# Fitting a helical minibinder to the MPN domain of a UPF0758 protein

An arginine stands out at this site, offering a positive charge and a long side chain to pack against, beside a hydrophobic patch of leucine, valine and alanine. The target is the MPN domain of a UPF0758 protein from Rhodobacter capsulatus, and the binder is a 75-residue helical minibinder.

Target sequence: VLSSWQALLDYCHTAMAHRPTEQFRVLFLDRKNLLIADEEQARGTVDHVPVYPREVVKRALELDASALILVHNHPSGDPTPSQADIAMTDQIRHAAEALGLVLHDHLVIGKGRELSFRAEGLL

Starting binder: DVRRAGREVRRLIAEHDDKALYWEMVALIADMAAHQRDLEAFVRRVRRALRAAPPAERVRVVQRMAREFERRRAQ

In silico complex, binder last:
């Protein structure tokens, strides 16, 4: 019997494995941790596309989510997070907590491998 | 702390049927929390400013505070 964790990982690999460029997605969950939405983050006004904490939190509240999981891929196949990944995750965690939301995890999807911020102690 | 700031925003919004105020407060609080400012002192400032303003002006007050924060952060 596969755990709900493995089902999540399988879902994320299926959604992200074919992506040739880096993409960020947010999984919005209800109180029972059921997935209510899976959304690619909109591009900002800068050359690269950072994830904006206020937009993530606003969207979560619009959807009546209670929790979220961040997911992005590294097309290189190496799921090791950059310092920018770590800093962005911290900003989103603080914004979410301030408004009563839980950031469950941030998953970095590589090729046949993944990294969980929570499992690595980064959350 | 950040949970208290969120509770205070939700409580104030719940006292008023004003969706625009709610979303302006959400954006402001999220930005403050993300950038690791002293959130408790900031929430106290927002509270005082909103109590001093008539209901019709409260969205503008929050918008002004948000612009001020953004300007200071950009410096």
């Amino acid at each position: 019997v596969l755990s709900s964790w493995q089902a999540l990982l399988d879902y994320c690999h299926t959604a992200m494995a074919h992506r040739p460029t880096e993409q960020f997605r947010v999984l919005f969950l209800d109180r029972k941790n059921l997935l209510i939405a899976d959304e690619e983050q909109a591009r900002g006004t800068v050359d690269h596309v950072p994830v904006y904490p206020r937009e993530v939190v606003k969207r979560a509240l619009e959807l009546d989510a209670s929790a979220l999981i961040l997911v992005h891929n590294h097309p290189s196949g190496d799921p090791t997070p950059s310092q920018a990944d770590i800093a962005m995750t911290d900003q989103i965690r603080h914004a979410a907590e301030a408004l009563g939301l839980v950031l469950h995890d941030h998953l970095v999807i590589g090729k046949g491998r993944e990294l969980s911020f929570r499992a690595e102690g980064l959350l | 702390d950040v949970r208290r700031a969120g509770r205070e925003v939700r409580r104030l919004i719940a006292e008023h049927d004003d969706k625009a105020l709610y979303w302006e407060m959400v954006a402001l609080i999220a930005d403050m929390a993300a950038h690791q400012r002293d959130l408790e002192a900031f929430v106290r400032r927002v509270r005082r400013a909103l109590r001093a303003a008539p209901p019709a002006e409260r969205v503008r007050v929050v918008q002004r505070m948000a612009r001020e924060f953004e300007r200071r952060r950009a410096q």

All structures and outcomes here are computed, with each verdict resting on a predicted interface score rather than an experiment.

That arginine is target Arg54. Initially, the binder's second helix meets it with Ala30 and a salt bridge from Asp31. On the same helix, Trp23 lies against target Lys58, Leu61 and Glu62, Val26 against Leu61 and Leu99, Ile29 against Leu99, Ala34 against Pro53 and Gln91, and His35 against Gln91. From the first helix, Val2 reaches target Glu97.

Edits always refer to the binder, and each candidate is compared with the parent, the best design so far.

## 1. V2I and A27N

This pair is inferior by the score. Val2 rests against target Glu97, whereas the longer Ile2 only grazes His94, Glu97 and Ala98. Position 27 stays marginal to target Arg54. Binder Ile29 also loses its packing on target Leu99, and binder Arg73 approaches the like-charged Arg54. Looser packing and repulsion could both contribute.

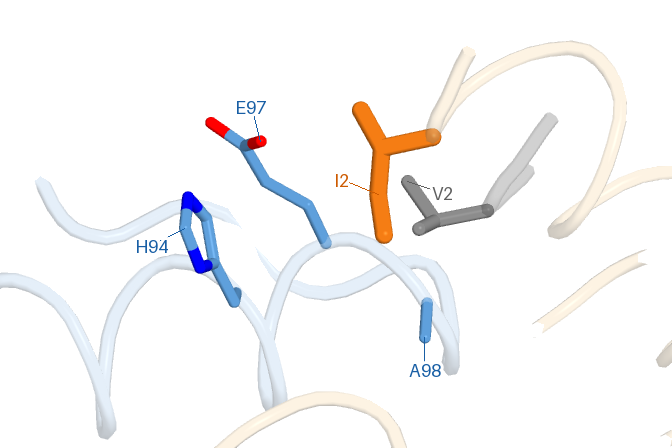
V2I beside target His94, Glu97 and Ala98, with the old side chain gray, the new one orange and target residues blue. Only one of the repeated predictions is pictured each time, with dashes for its possible hydrogen bonds; the text counts only contacts that most of the models share.

## 2. G6A and A20E

Predicted affinity increases, and this candidate becomes the parent. Gly6, in the first helix, skims target Ala98, and Ala6 adds a light touch on Glu97. Position 20 has no lasting target contact either way. Alanine favors a helix more than glycine does, a plausible benefit, though the two edits are not tested separately.

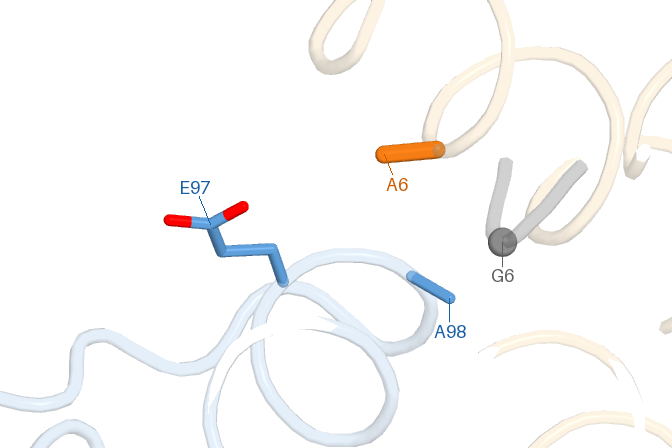
G6A beside target Glu97 and Ala98.

## 3. A56G

The edit is predicted to destabilize the complex and is dropped. Binder position 56, in the fourth helix, makes no steady target contact as either residue. The interface offers no explanation, but glycine's flexibility may weaken the helix.

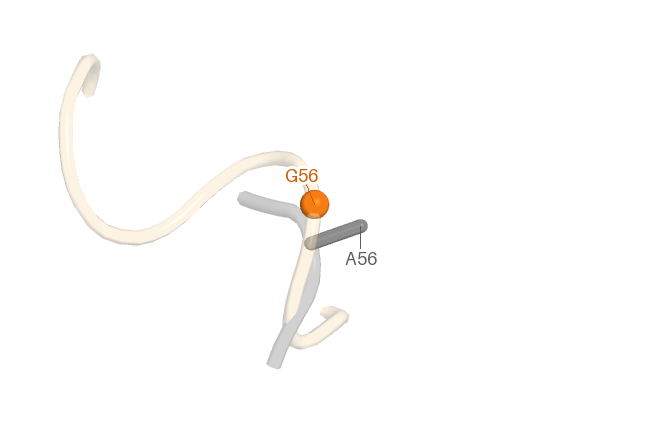
A56G, with no target residue near enough to draw.

## 4. V26E, A33R, A34K and H35N

Predicted affinity decreases sharply, and the binder can no longer be placed reliably. In the parent, Val26 covers target Leu61 and Leu99, Ala33 lies close to His94, Ala95 and Ala98, and Ala34 fits against Pro53 and Gln91, which His35 brushes. A carboxylate on the leucine patch and long cations in place of alanines are all plausible liabilities.

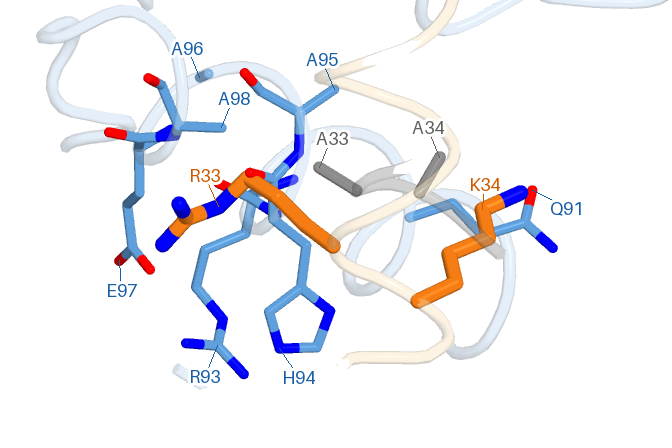
A33R and A34K overlaid on the parent's pose, near target Gln91, His94, Ala95, Glu97 and Ala98.

## 5. M32V

This single edit is superior by the score and is carried forward. Although position 32 belongs to the main binding helix, neither methionine nor valine holds a target contact. The benefit may be indirect, perhaps through the binder's own packing.

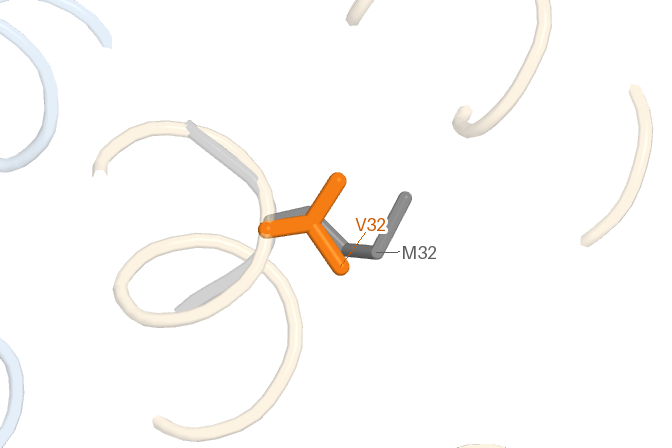
M32V, with no target residue within drawing range.

## 6. Y22V, A27P, A30Y and D31A

Together these are predicted to destabilize the complex severely, leaving no trustworthy binding pose. Tyr22 and Ala27 make only glancing contacts in the parent, but Ala30 sits against target Arg54 and Val57, and Asp31 supplies the salt bridge. The candidate removes that charge, puts a ring into a close fit and places proline within a helix. Any of these could be responsible.

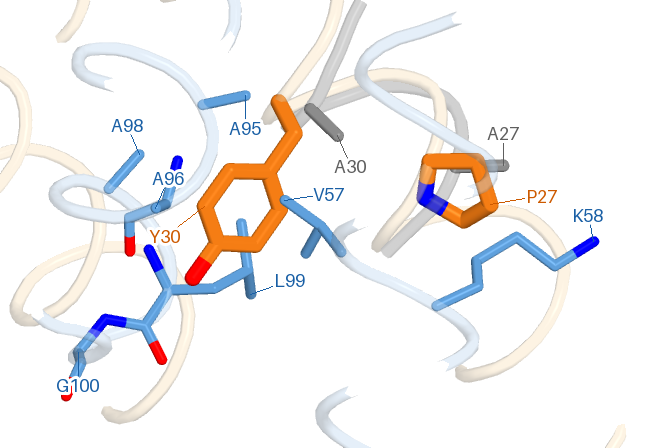
A30Y and A27P superimposed on the parent's pose, near target Val57, Lys58, Ala95, Ala98 and Leu99.

## 7. V9I, D31M, H35Q and A52K

The candidate is far inferior by the score. Ile9 packs more firmly on target Ala98 than Val9 does, and binder Gln36 gains a hydrogen bond to target Asp90 and packing on His94. Position 35 still brushes target Gln91, and binder position 52 remains out of contact. However, neutral Met31 gives up the salt bridge and most of the packing on target Arg54, a loss that may outweigh the gains.

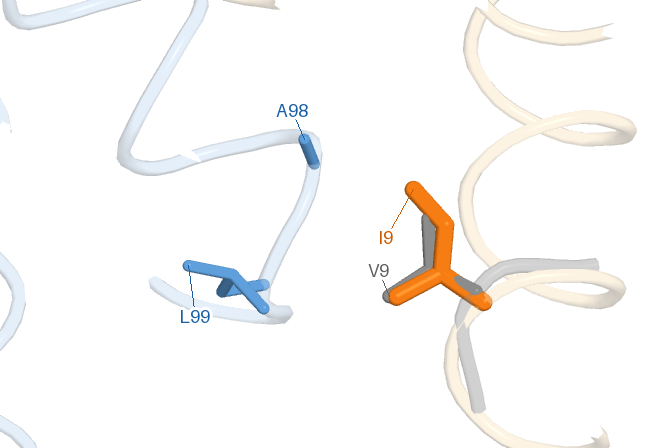
V9I beside target Ala98 and Leu99.

## 8. A5Q, I13L, H35A and V46L

These four are predicted to stabilize the complex, and all enter the parent. Positions 5 and 46 stay clear of the target, Leu13 grazes target Leu99 as Ile13 does, and Ala35 gives up histidine's faint contact with Gln91. Elsewhere, binder Gln36 gains packing on target His94 while Ile29 loses it on Leu99. A small repositioning may explain the gain, but no single edit can be credited.

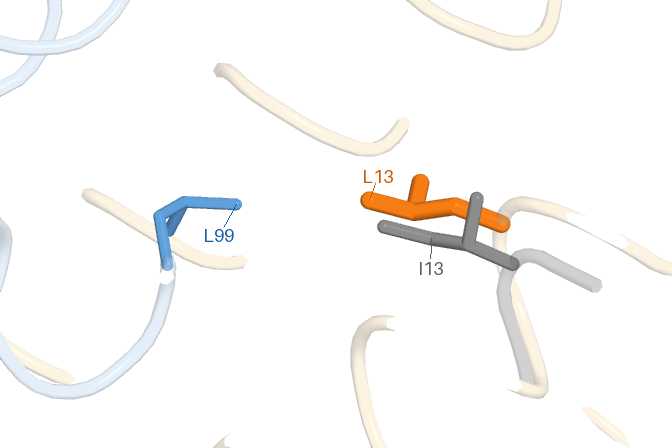
I13L beside target Leu99.

## 9. E24N

Predicted affinity is essentially unchanged, so the parent stays. Neither side chain at this second-helix position keeps a target contact, which fits the indifference to losing its charge.

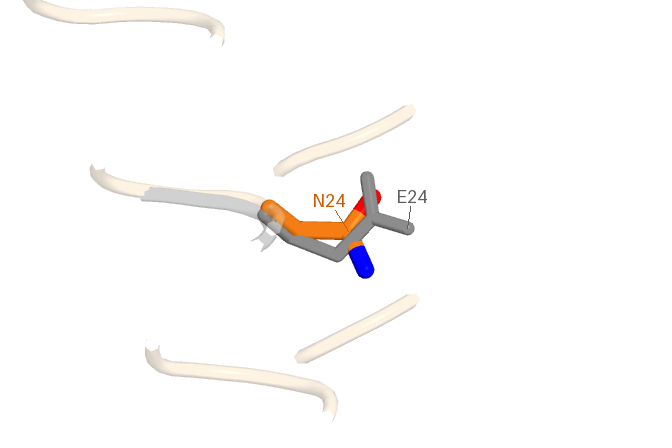
E24N, with no target residue close enough to show.

## 10. A6G, A27N, Q63N and F69H

Here predicted affinity decreases greatly. Positions 6 and 27 keep their light contacts, and binder positions 63 and 69 have no steady ones. Binder Arg37 replaces Gln36 against target His94, and Ile29 returns to Leu99. These shifts hardly explain so large a loss. Glycine, asparagine and the removal of a hydrophobic ring might instead weaken the binder's fold.

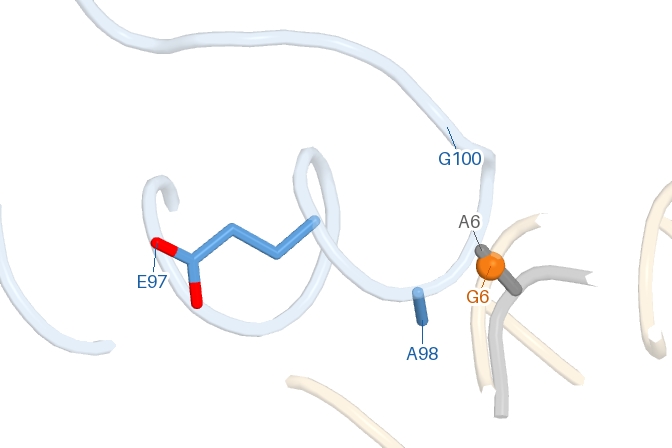
A6G near target Glu97, Ala98 and Gly100.

## 11. V26I and Q36L

The pair is inferior to the parent by the score. Ile26 covers target Leu61 and Leu99 just as valine does. In the loop after the second helix, the parent's Gln36 hydrogen-bonds to target Asp90 and packs on His94. Leu36 cannot form that bond and only skims the histidine, which binder Arg37 now packs against. The lost polar contact seems the likelier cause.

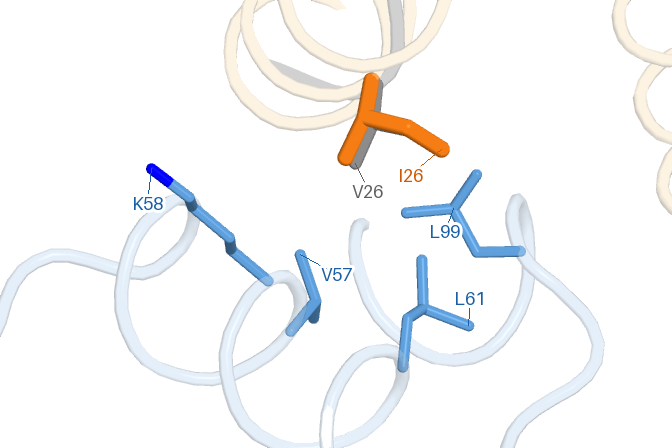
V26I among target Val57, Lys58, Leu61 and Leu99.

## 12. V9M, L13E, Y22M and Q36T

This set is predicted to destabilize the complex heavily, and no dependable pose emerges. The parent's Val9, Leu13 and Tyr22 fringe the hydrophobic patch formed by target Ala98, Leu99 and Leu61. Glu13 would bring a charge to that edge, while Thr36 is probably too short to reach target Asp90 as glutamine does.

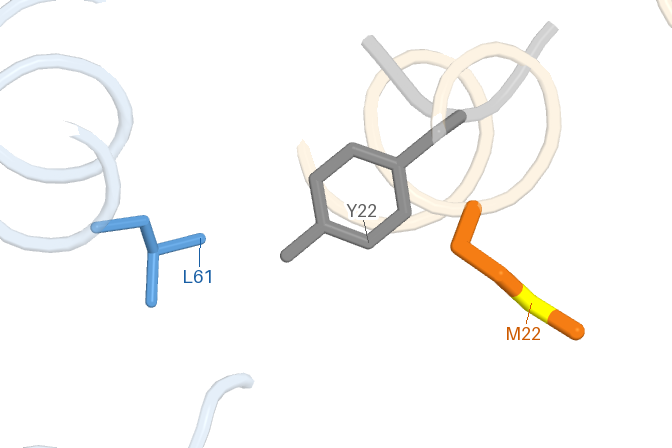
Y22M laid over the parent's pose, beside target Leu61.

## 13. L39Q

With this one edit, predicted affinity decreases steeply. Leu39, in the third helix, packs on target Ala98, while Gln39 holds no steady target contact. The first helix also rearranges: Val2 moves from target Glu97 to Ala98, Arg3 meets Gly100, and Arg10 meets Leu61. A polar amide is a poor partner for alanine's methyl group, and the leucine may also help hold the binder's helices in position.

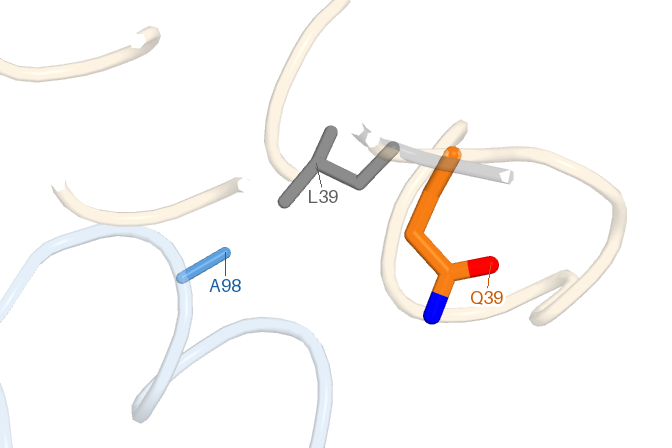
L39Q beside target Ala98.

## 14. A30L and A33K

By the score, this candidate is much inferior. Leu30 extends alanine's contact with target Arg54 to Val57, Ala95 and Leu99. Lys33 turns a light touch into packing on target His94 and Ala98, plus a salt bridge with Glu97. Yet binder Asp31 loses its packing on Arg54, and Ala34 loses target Pro53 and Gln91. The larger side chains seem to prop the helix away, so new contacts cost existing ones.

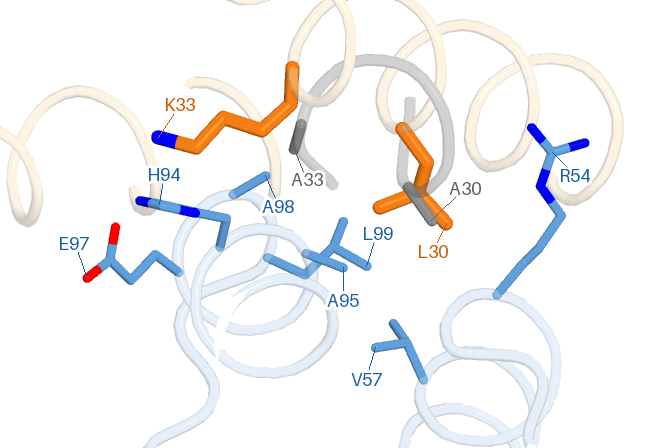
A30L and A33K among target Arg54, Val57, His94, Ala95, Glu97, Ala98 and Leu99.

## 15. V2R, L13W, A30M and D31E

A large decrease in predicted affinity follows, with no reliable placement of the binder. The edits replace Val2 against target Glu97, enlarge Leu13 near Leu99, and lengthen both residues that pack on Arg54. Glu31 preserves the charge, so crowding by Met30 is a reasonable suspect, though an unproven one.

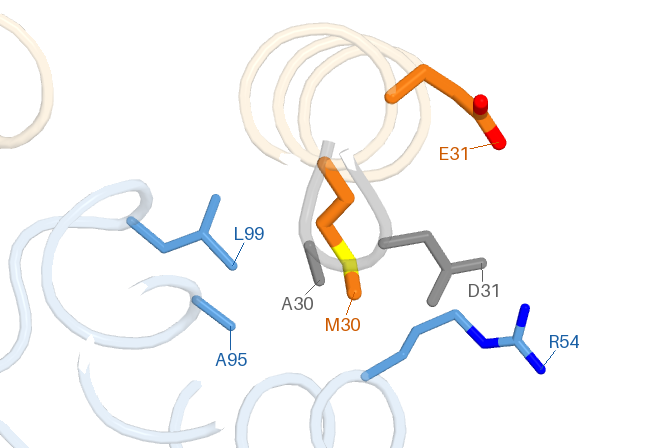
A30M and D31E near target Arg54, Ala95 and Leu99.

## 16. A34L and L39A

These edits are predicted to destabilize the complex strongly. Leu34 keeps target Pro53 and Gln91 and adds Ala95, but Ala39 no longer reaches Ala98. Binder Gln36 loses its packing on target His94, while Arg10 gains a hydrogen bond to the Leu99 backbone. As in candidate 13, removing Leu39 may be enough to explain the result, leaving the effect of Leu34 uncertain.

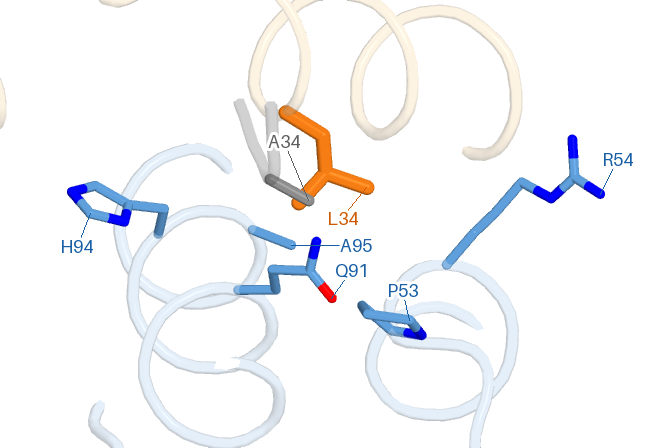
A34L among target Pro53, Arg54, Gln91, His94 and Ala95.

## 17. V2S, L13W, V26T and D31S

The combination is markedly inferior by the score. Trp13 packs on target Leu61 and Leu99, going beyond leucine's light touch, but the small polar replacements all give ground. Ser2 only brushes target Glu97, Thr26 keeps Leu99 but loses Leu61, and Ser31 grazes Arg54 without a salt bridge. The added ring apparently cannot compensate.

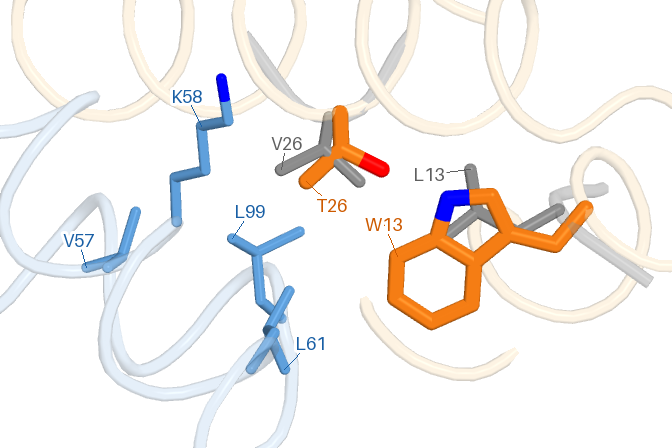
V26T and L13W near target Val57, Lys58, Leu61 and Leu99.

## 18. A6W and L39E

Predicted affinity decreases by a wide margin. Trp6 presses on target Ala98, which Ala6 only skims, while Glu39 leaves Ala98 and just reaches His94. Binder Arg10 gains a hydrogen bond to the Ala98 backbone and packing on Leu99, Ile29 settles on Ala98, and Val2 loses target Glu97. A charge probably suits Leu39's nonpolar niche poorly, although the tryptophan may also displace the first helix.

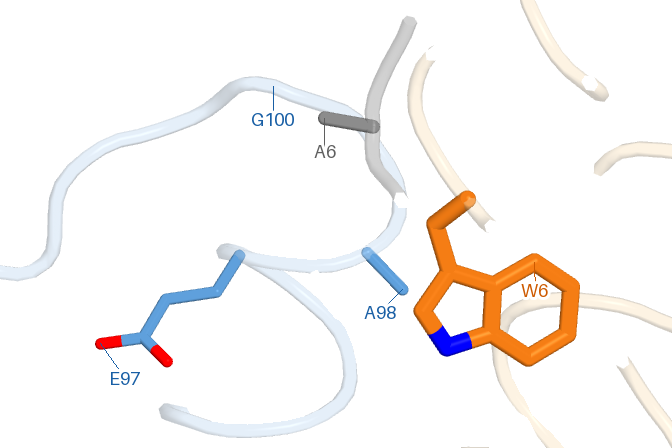
A6W near target Glu97, Ala98 and Gly100.

## 19. A6M, I29V, D31E and Q36M

This candidate is predicted to destabilize the complex substantially. Met6 touches the target only lightly, at Ala98 and Leu99, Val29 packs on Leu99 more firmly than isoleucine, and Glu31 keeps both the packing and the salt bridge with Arg54. Met36 retains target His94 but loses the hydrogen bond to Asp90. That is the clearest loss, though it may not account for so large a drop.

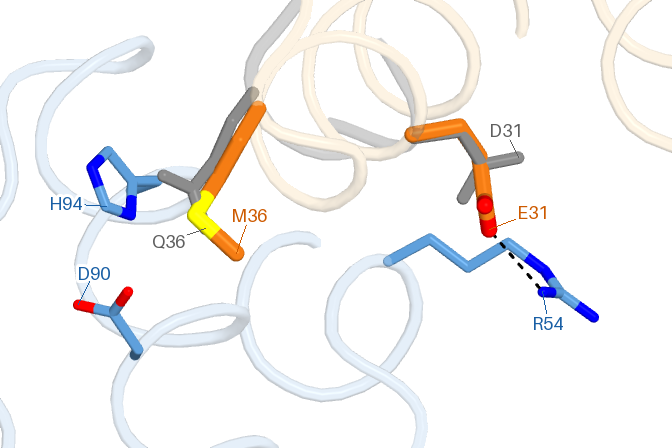
Q36M and D31E with target Arg54, Asp90 and His94.

## What the target wants from a binder

The best design overall is candidate 8, carrying A5Q, G6A, I13L, A20E, M32V, H35A and V46L. It is far superior to the start by the score, and its predicted interface is confident.

Final binder: DVRRQAREVRRLLAEHDDKELYWEMVALIADVAAAQRDLEAFVRRLRRALRAAPPAERVRVVQRMAREFERRRAQ

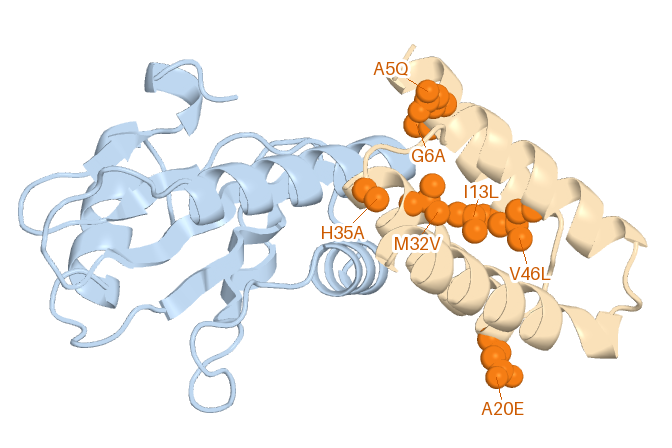
The final complex, with the target pale blue, the binder pale orange and side chains that differ from the start shown as orange spheres.

The predictions favor nonpolar cover for the target's hydrophobic patch: binder Leu39 on Ala98, and Val26 on Leu61 and Leu99. Leu39 has the clearest support, since a single edit isolates it. Trp23 spans target Lys58, Leu61 and Glu62 but is never varied, and Val2 rests on Glu97.

Around the patch, they favor an acid, Asp31, opposite target Arg54, and a hydrogen-bonding side chain, Gln36, at Asp90 and His94. Where the second helix runs close to the target, alanines at 30, 33 and 34 appear to let it sit flush. These preferences come from combined edits and are less certain.

The changes to avoid, on these predictions, are polar or charged residues at binder positions 26 and 39, a neutral residue at 31, bulk at 30 or 33, and glycine or proline within helices. Extra contacts often come with a worse score, while the retained edits all lie at the margin of the interface or outside it. The predictions favor keeping the central contacts and refining the helices that present them.